The target was an HSF-type DNA-binding domain-containing protein from Neognathae, the group that includes most living birds. The sequence used may cover just one domain of it.

Target sequence: MREVPALPRGPAAPAAPSPVPGFLAKLWALLEDPDSDDVICWSRNGENFCILDEQRFAKELLPKYFKHNNISSFIRQLNMYGFRKVIALENGIITAEKSSVIEFQHPFFKQGKAHLLENIKRKV

The site spanned a few strands, the loops around them and a neighboring helical stretch. It offered a mix of acidic side chains, nonpolar surface and exposed backbone. The binder was a nanobody of 114 residues.

Starting sequence: DVQLQESGGGLVQAGGSLRLSCAASGSILSMFGIGWWRQAPGKEREFVARILGNGRKKLADSVKGRFTISIDSAENTLALQMNRLKPEDTAVYYCFAIRYRRYWGQGTQVTVSS

A model of the two together, with the target as the first chain:
């Protein structure tokens, strides 16, 4: 089966493409796959992404895309690339209770803006 | 905290229609997902339909072409339009939502008589 992703073309002529790190390329592919939507998806405005079902993510998607089943290792990689966990506020109060939904954001990781991925740098 | 309240269930003849509604205490447009599951007697809970925050809809194969899922943003309600109902659609229908965690409504009974 051949899949050809429909990527938007940027308005400026890009420099010769640099390969994005494998982690980011896999994360992008995962979020763009409609079959993953019930487990991990973009937020409504495309600015953030959410892991909707932590158990299914670790059991079904991590092995498929990343060859492991350890969500802590996945989150550690997100931190290494500068992703930030979005803190939930209820009635203006930061909840300390653990949530099964985990939300992350990065300024250069946006739905429909694959050309920004090259700006994401791994921390030393 | 999200509270969900289903309505619109009842008894209907095969071939008929029902419209289920789910009211949410928070803005439905702020949910990461919202939808319907159902449970028939003696069976496991079964996925019916859902809408994600990105607007994408999914329906179970068993209801495609007969059921339509939608959000009424003005009324802040989720709807499930059920057409050409079959006795096999008899179940308790549960609204669910995803925000900080998964939330479930109490369920509403749908009974389709032959």
């Amino acid at each position: 089966m051949r899949e050809v992703p429909a990527l938007p073309r940027g308005p400026a002529a890009p420099a010769a493409p640099s390969p994005v790190p494998g982690f980011l390329a896999k994360l992008w592919a995962l979020l763009e796959d409609p079959d993953s939507d019930d487990v991990i998806c973009w937020s409504r405005n495309g600015e953030n992404f959410c892991i909707l079902d932590e158990q299914r993510f670790a059991k079904e998607l991590l092995p498929k895309y990343f060859k492991h089943n350890n969500i802590s290792s996945f989150i550690r990689q997100l931190n290494m690339y500068g992703f930030r966990k979005v803190i939930a506020l209820e009635n203006g109060i930061i909840t300390a209770e653990k949530s099964s939904v985990i939300e992350f954001q990065h300024p250069f990781f946006k739905q429909g803006k694959a050309h920004l991925l090259e700006n994401i740098k791994r921390k030393v | 905290d999200v509270q969900l309240q289903e309505s619109g269930g009842g008894l209907v003849q095969a071939g008929g229609s029902l419209r289920l509604s789910c009211a949410a205490s928070g803005s439905i447009l702020s949910m990461f997902g919202i939808g319907w599951w159902r449970q028939a007697p003696g069976k496991e809970r079964e996925f019916v339909a859902r809408i994600l925050g990105n607007g994408r809809k999914k329906l179970a194969d068993s209801v495609k072409g007969r059921f339509t899922i939608s959000i009424d943003s003005a009324e802040n309600t989720l709807a499930l339009q059920m057409n050409r109902l079959k006795p096999e659609d008899t179940a308790v229908y549960y609204c669910f939502a995803i925000r900080y965690r998964r939330y479930w409504g109490q369920g509403t009974q749908v009974t389709v008589s032959s």

Residues are numbered sequentially along each chain, rather than by an antibody scheme. All structures and outcomes were computed, not measured, and reflect how a model judged each variant's interface. Each step changed the best design so far, called the template.

## Step 1: Positions 32, 52 and 54

F32->T + L52->R + N54->Y ranked lower than the starting design. In CDR1, the binder's F32 had rested against the target's C50, L52, V101 and E103. In CDR2, its own L52 had met the target's D37, while N54 only grazed the surface. The variant could not be placed reliably on the target, so no new contacts could be read, and no single change could be blamed.

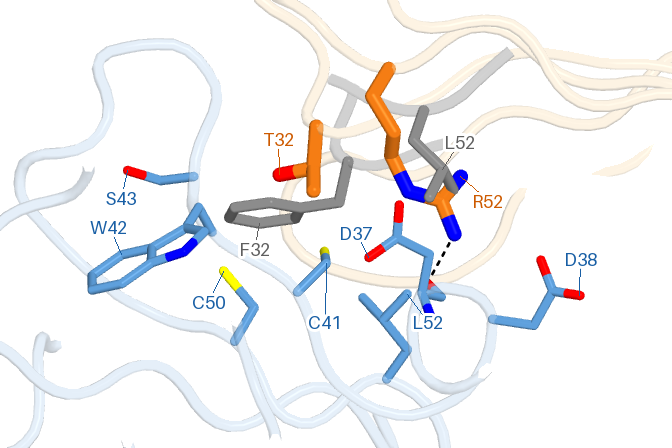
F32->T + L52->R near the target's D37, C41, W42 and C50, with old side chains in gray, new ones in orange and target residues in blue. These views use one predicted model apiece and draw its polar contacts as dashes; the text follows the consensus of the predictions, so the two can differ.

## Step 2: Valine in CDR3

I98->V was predicted to impair binding. The isoleucine had only brushed the target's L52 and V101, yet with one carbon fewer the model found no dependable binding arrangement. Such light contacts did not explain the result, and the starting design remained the template.

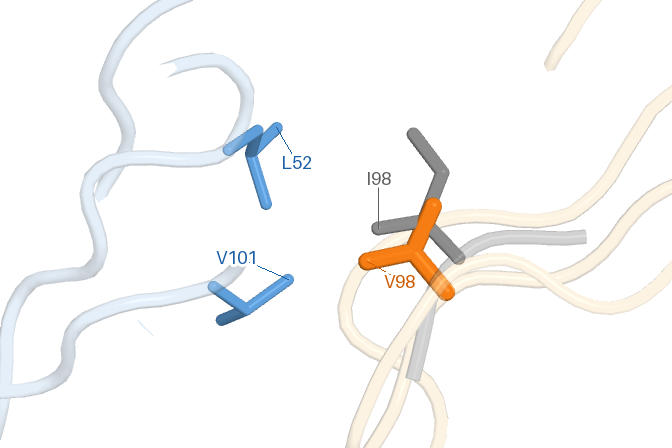
I98->V beside the target's L52 and V101.

## Step 3: One change in each CDR

L29->D + L52->I + Y103->H ranked higher and became the template. The binder's L29 had leaned on the target's R44 and hydrogen-bonded to it through its backbone. Aspartate instead formed a salt bridge with R44, and its backbone bonded to the target's N45. The new I52 kept the contact with the target's D37 and also reached C41. Y103 had skimmed the target's E90, whereas histidine had no lasting partner.

Elsewhere, the binder's M31 gained a backbone-to-backbone hydrogen bond with the target's R44, and F32 traded the target's L52 and V101 for C41 and W42. CDR1 seemed to have settled differently, though this step alone could not divide the credit.

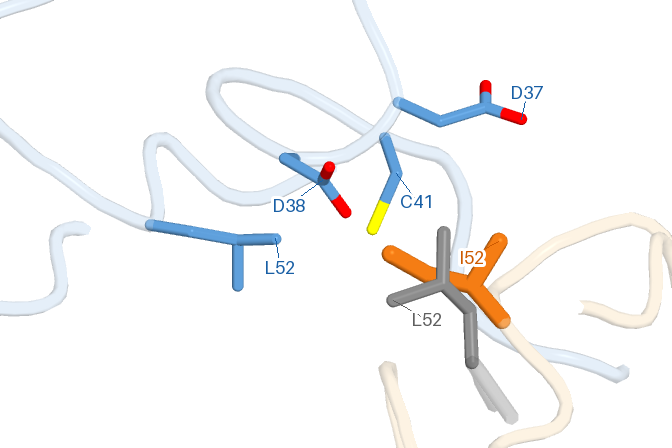
L52->I in the binder, with the target's D37, D38, C41 and L52.

## Step 4: Position 98 revisited

On the new template, I98->V was predicted to improve binding greatly, and it was carried forward. I98 had by now come to rest on the target's L52, and valine touched both L52 and V101. The binder's Y100 also gained contact with the target's I87, although D29 lost its salt bridge. The smaller side chain may have let CDR3 fit more closely. Set beside step 2, this showed that one change could have opposite effects in different backgrounds.

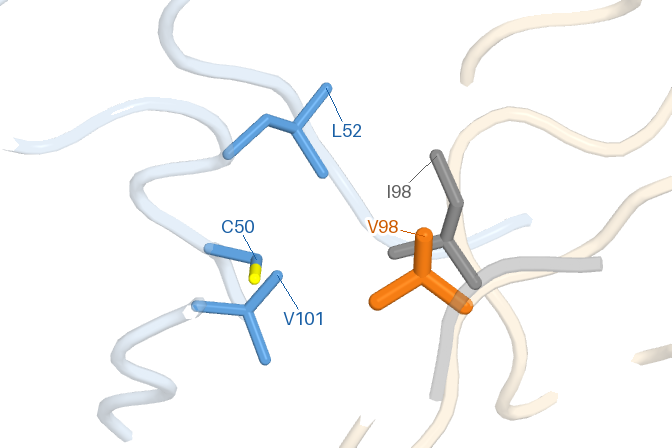
I98->V among the target's C50, L52 and V101.

## Step 5: Lysine at 56

R56->K ranked lower. This CDR2 arginine had done three jobs on the target: it paired with D37, lay against P34 and hydrogen-bonded to the backbone of L31. Lysine kept the positive charge but held no stable contact. The spot probably favored arginine's broad, flat tip, which can donate hydrogen bonds in several directions at once.

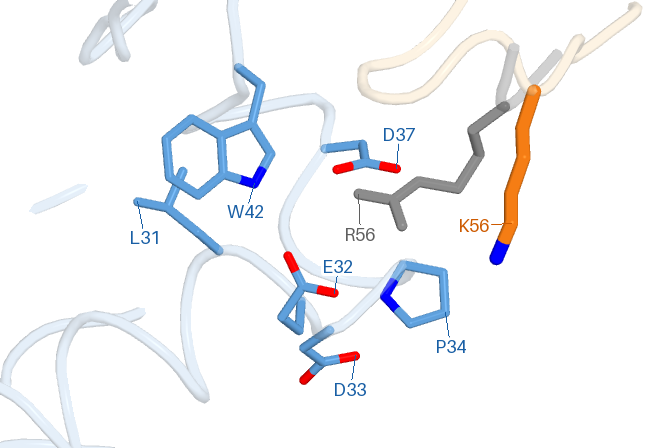
R56->K next to the target's L31, P34 and D37.

## Step 6: Glutamate at 56

With R56->E, predicted binding was severely impaired. Arginine's contacts disappeared, and a negative charge now sat close to the target's acidic D37. Repulsion in place of attraction would explain why this change cost more than lysine had.

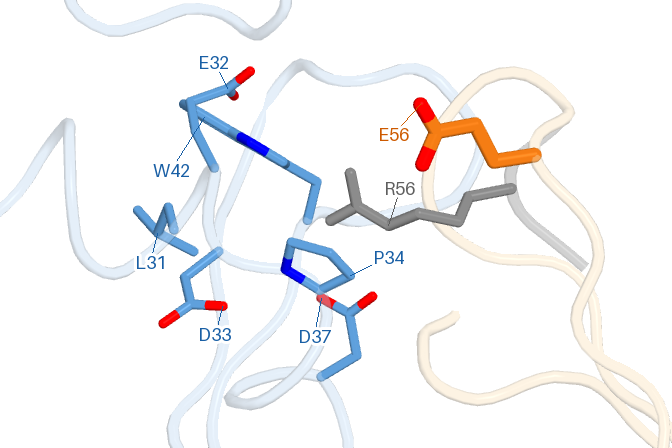
R56->E with the target's L31, E32, P34 and D37.

## Step 7: Histidine at 50

R50->H ranked far lower than the template. The binder's R50 had formed a salt bridge with the target's D38, which the shorter, mostly neutral histidine hardly reached. A hydrogen bond from the backbone of N54 to the target's Q111 also went. This acidic patch appeared to need a long, positive side chain at 50 as well as at 56.

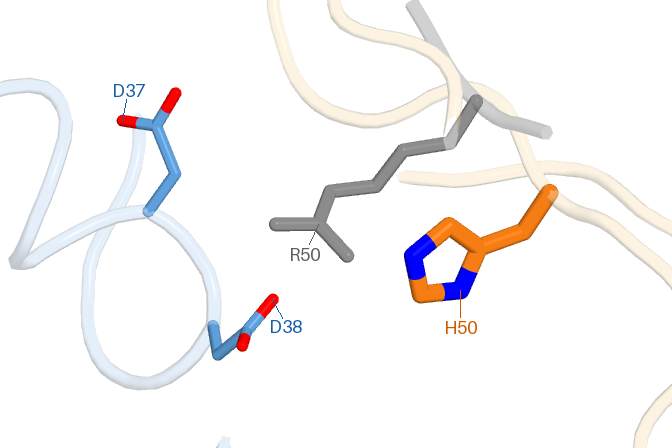
R50->H opposite the target's D37 and D38.

## Step 8: Threonine at 30

S30->T was predicted to improve binding, giving a new template. Serine and threonine both made only glancing contact with the target's S43 and N45, so the local contacts offered no explanation. Farther away, the binder's R56 added a hydrogen bond to the backbone of the target's E32. Meanwhile, K58 lost its salt bridge to the target's D38, and Y100 lost touch with the target's I87.

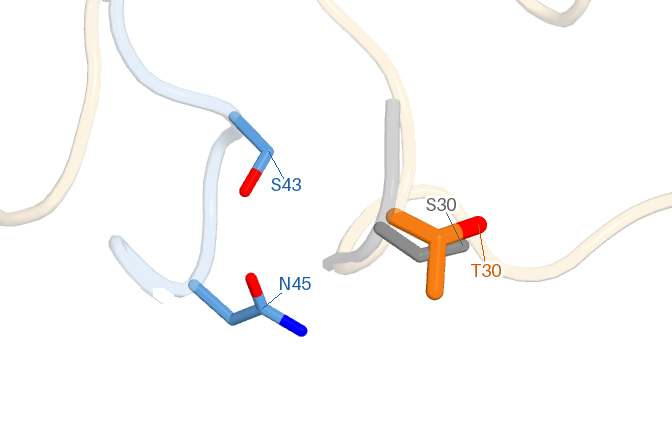
S30->T alongside the target's S43 and N45.

## Step 9: Leucine at 28

The I28->L variant ranked lower. Neither side chain did more than graze the target's R44. The binder's neighboring D29 stopped resting against the target's N45, but several contacts appeared elsewhere. The different branching may have shifted CDR1, though the contacts gave no clear cause.

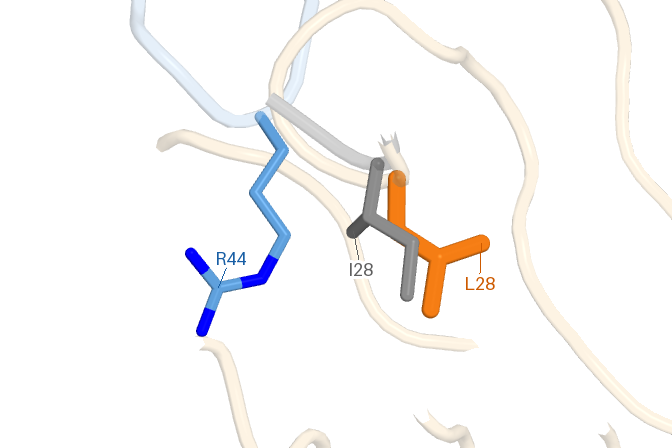
I28->L near the target's R44.

## Step 10: Tyrosine at 29

D29->Y was predicted to impair binding sharply. Aspartate had nestled against the target's N45 and bonded to it through its backbone. Tyrosine kept those hydrogen bonds, added one to the backbone of the target's R44 and lay against that residue instead. Extra contacts did not mean a better design here. Perhaps a bulky ring suited this polar loop less well than a small acidic group.

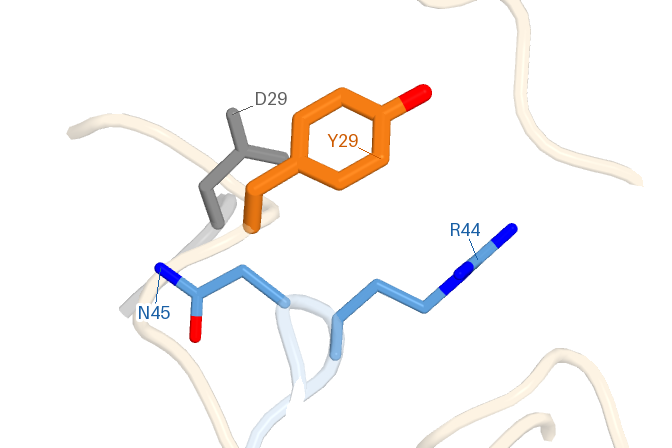
D29->Y beside the target's R44 and N45.

## Step 11: Leucine at 29

D29->L, a return to the starting residue, ranked lower. Leucine preserved aspartate's contacts with the target's N45 and added a backbone bond to R44, so no lost contact accounted for the drop. Like tyrosine, it removed a negative charge near the target's R44. That attraction may have mattered even though the template had no salt bridge there.

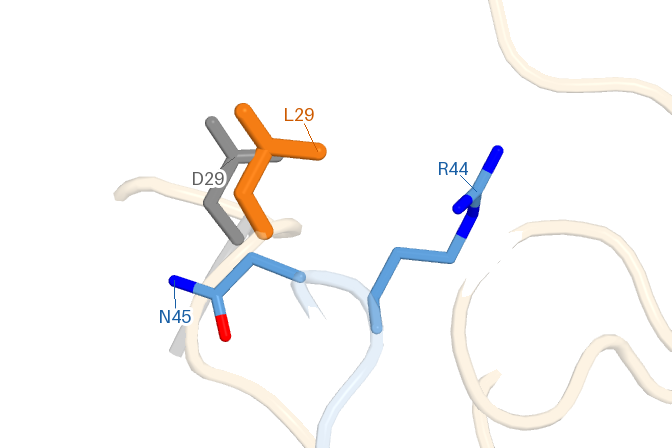
D29->L with the target's R44 and N45.

## Step 12: Aspartate at 54

N54->D was predicted to impair binding. Both residues hydrogen-bonded to the target's Q111 through their backbone, and the binder's K58 and Y100 even gained contacts. The contacts therefore left the result unexplained. One possibility was that an added negative charge was unwelcome in CDR2, which faced the target's D37 and D38.

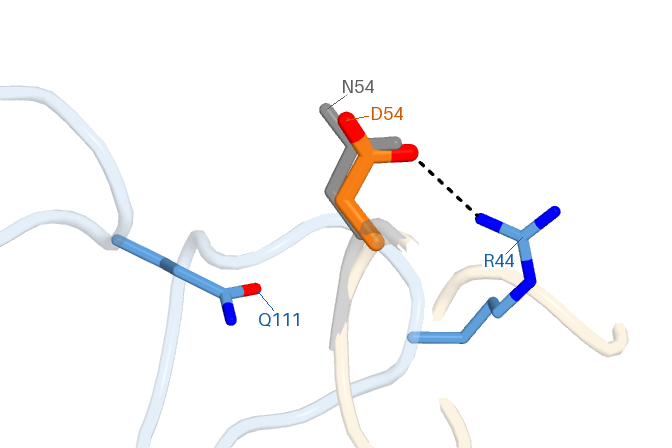
N54->D near the target's R44 and Q111.

## Step 13: Positions 52, 99 and 102

I52->K + R99->N + R102->I ranked far lower, with no trustworthy placement on the target. In the template, I52 had sat against the target's D37 and C41, R99 had paired with the target's E103, and R102 had bonded to the backbone of the target's L52. The changes put a charge at a packing position and removed two arginines from CDR3. Any of them could have contributed.

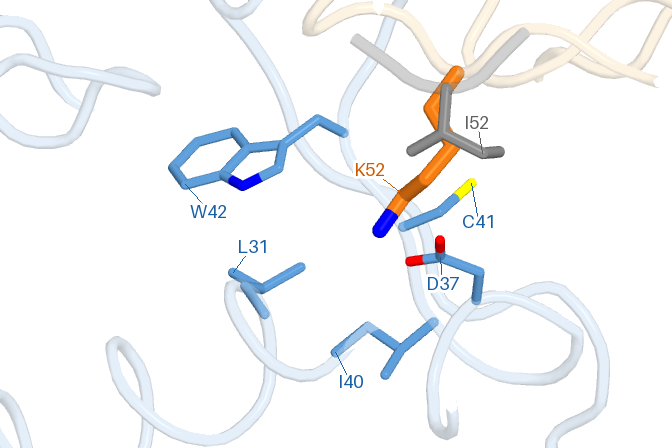
I52->K, with the variant laid onto the template's pose, near the target's D37, I40, C41 and W42.

## Step 14: Leucine at 52

Restoring the starting residue with I52->L was predicted to impair binding greatly. Leucine still touched the target's D37 and C41. However, the binder's R56 lost its bond to the target's L31, and D29 no longer lay against the target's N45. Isoleucine branches closer to the backbone, and that shape may have helped hold the interface in register. The result suggested that I52 had contributed to the gain in step 3.

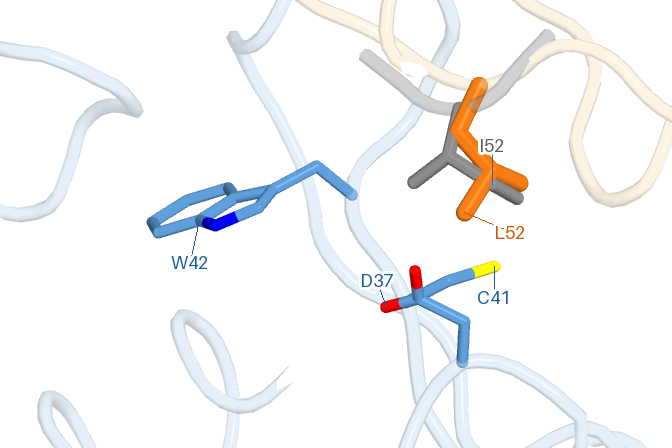
I52->L beside the target's D37, C41 and W42.

## Step 15: Methionine at 32

F32->M ranked far lower. The phenylalanine had been cradled by the target's C41, W42, S43, N48, F49, C50 and E103, and with methionine the predicted complex became uncertain. Both side chains are hydrophobic, so the size and rigid, flat shape of the ring were probably what this surface favored.

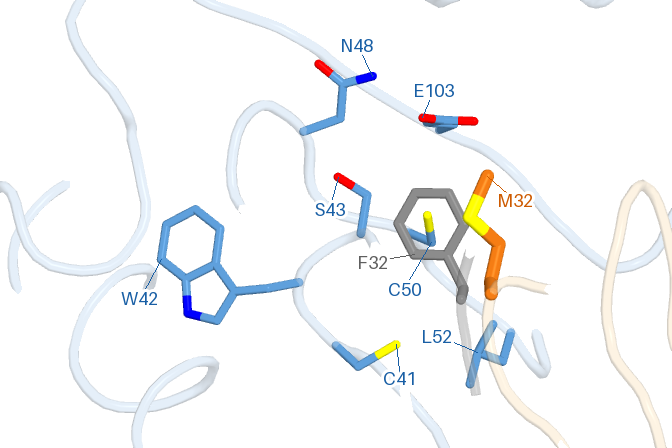
F32->M among the target's C41, W42, S43, N48, C50 and E103.

## Step 16: Isoleucine at 102

R102->I was predicted to impair binding substantially. Arginine had donated a hydrogen bond to the backbone of the target's L52. Isoleucine's side chain cannot do that, and it found no consistent contact. The binder's D29, I34 and N54 also lost contacts, hinting that R102 helped position the whole nanobody. This change from step 13 was thus costly even on its own.

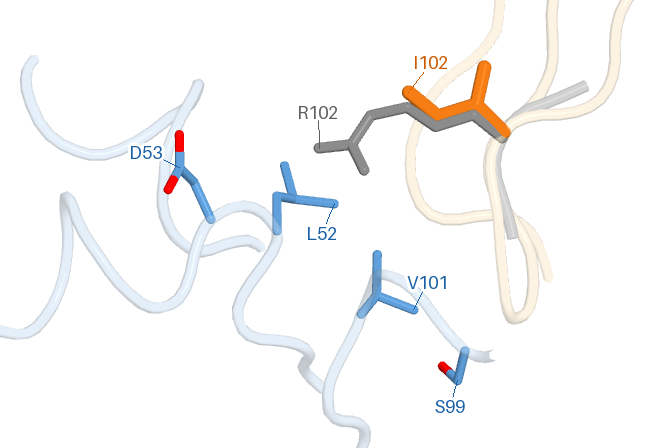
R102->I near the target's L52, D53, S99 and V101.

## Step 17: Tryptophan at 102

R102->W also ranked far lower. The large ring only skimmed the target's V101 and did not replace the bond to the target's L52. The same distant contacts vanished as with isoleucine. Bulk was apparently no substitute for arginine's flexible reach and charged, hydrogen-bonding tip.

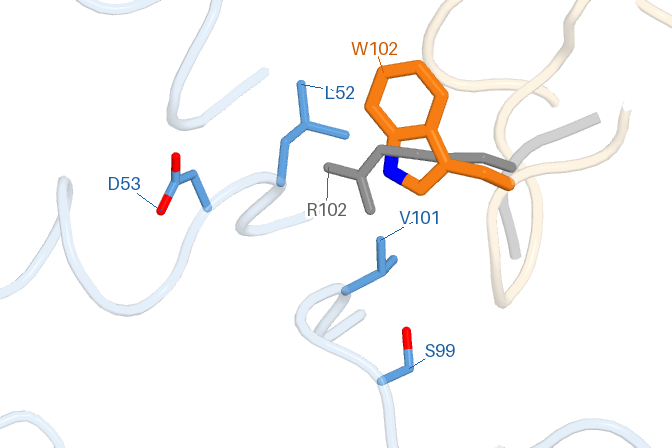
R102->W with the target's L52, D53, S99 and V101.

## Step 18: Three changes in CDR1

D29->E + T30->H + F32->L was predicted to impair binding heavily. D29 had engaged the target's N45, T30 had lightly touched the same loop, and F32 had spread across the target's strands. The model could not settle on a position for the variant, leaving its contacts unknown. Loss of the ring was a plausible cause given step 15, but the three effects could not be separated.

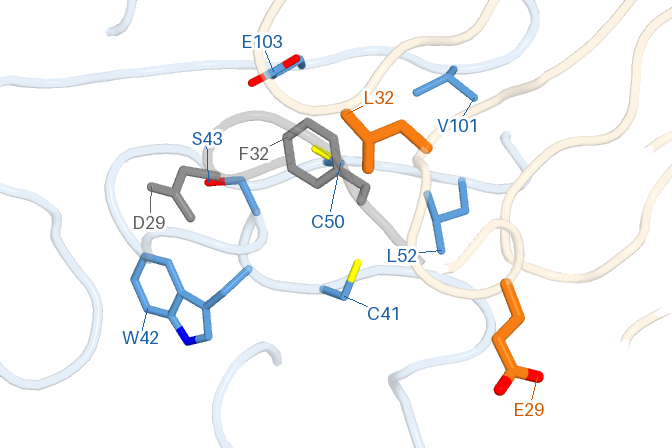
F32->L + D29->E near the target's C41, W42, S43, C50 and E103.

## The final design and what the target favored

The best design was the template from step 8, which ranked far higher than the start and had a confidently predicted interface. It carried L29->D + S30->T + L52->I + I98->V + Y103->H.

Final sequence: DVQLQESGGGLVQAGGSLRLSCAASGSIDTMFGIGWWRQAPGKEREFVARIIGNGRKKLADSVKGRFTISIDSAENTLALQMNRLKPEDTAVYYCFAVRYRRHWGQGTQVTVSS

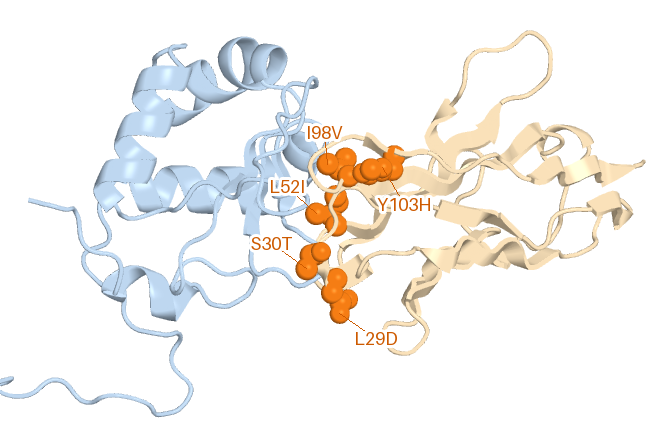
The whole final complex, with the target in pale blue, the binder in pale orange and side chains that differ from the start as orange spheres.

In CDR1, the predictions favored phenylalanine at 32, seated on the target's strands around C41 and C50. Beside it, the backbones of binder residues 29 and 31 paired with the target's N45 and R44. Aspartate was preferred at 29, as were isoleucine at 28 and threonine at 30, although the last two hardly met the target.

In CDR2, they favored arginines at 50 and 56 to meet the target's D38 and D37, with isoleucine at 52 and neutral asparagine at 54. In CDR3, they favored arginine at 102 to reach the target's backbone, and a compact valine at 98 once the changes of step 3 were in place. The binder's R99 paired with the target's E103, but it was never changed alone.

The predictions argued against acidic residues at 54 or 56, shorter substitutes for the CDR2 arginines, large nonpolar or aromatic side chains at 29 or 102, and losing the ring at 32. They also counseled care with swaps that look conservative, since even leucine for isoleucine at 52 carried a large predicted cost.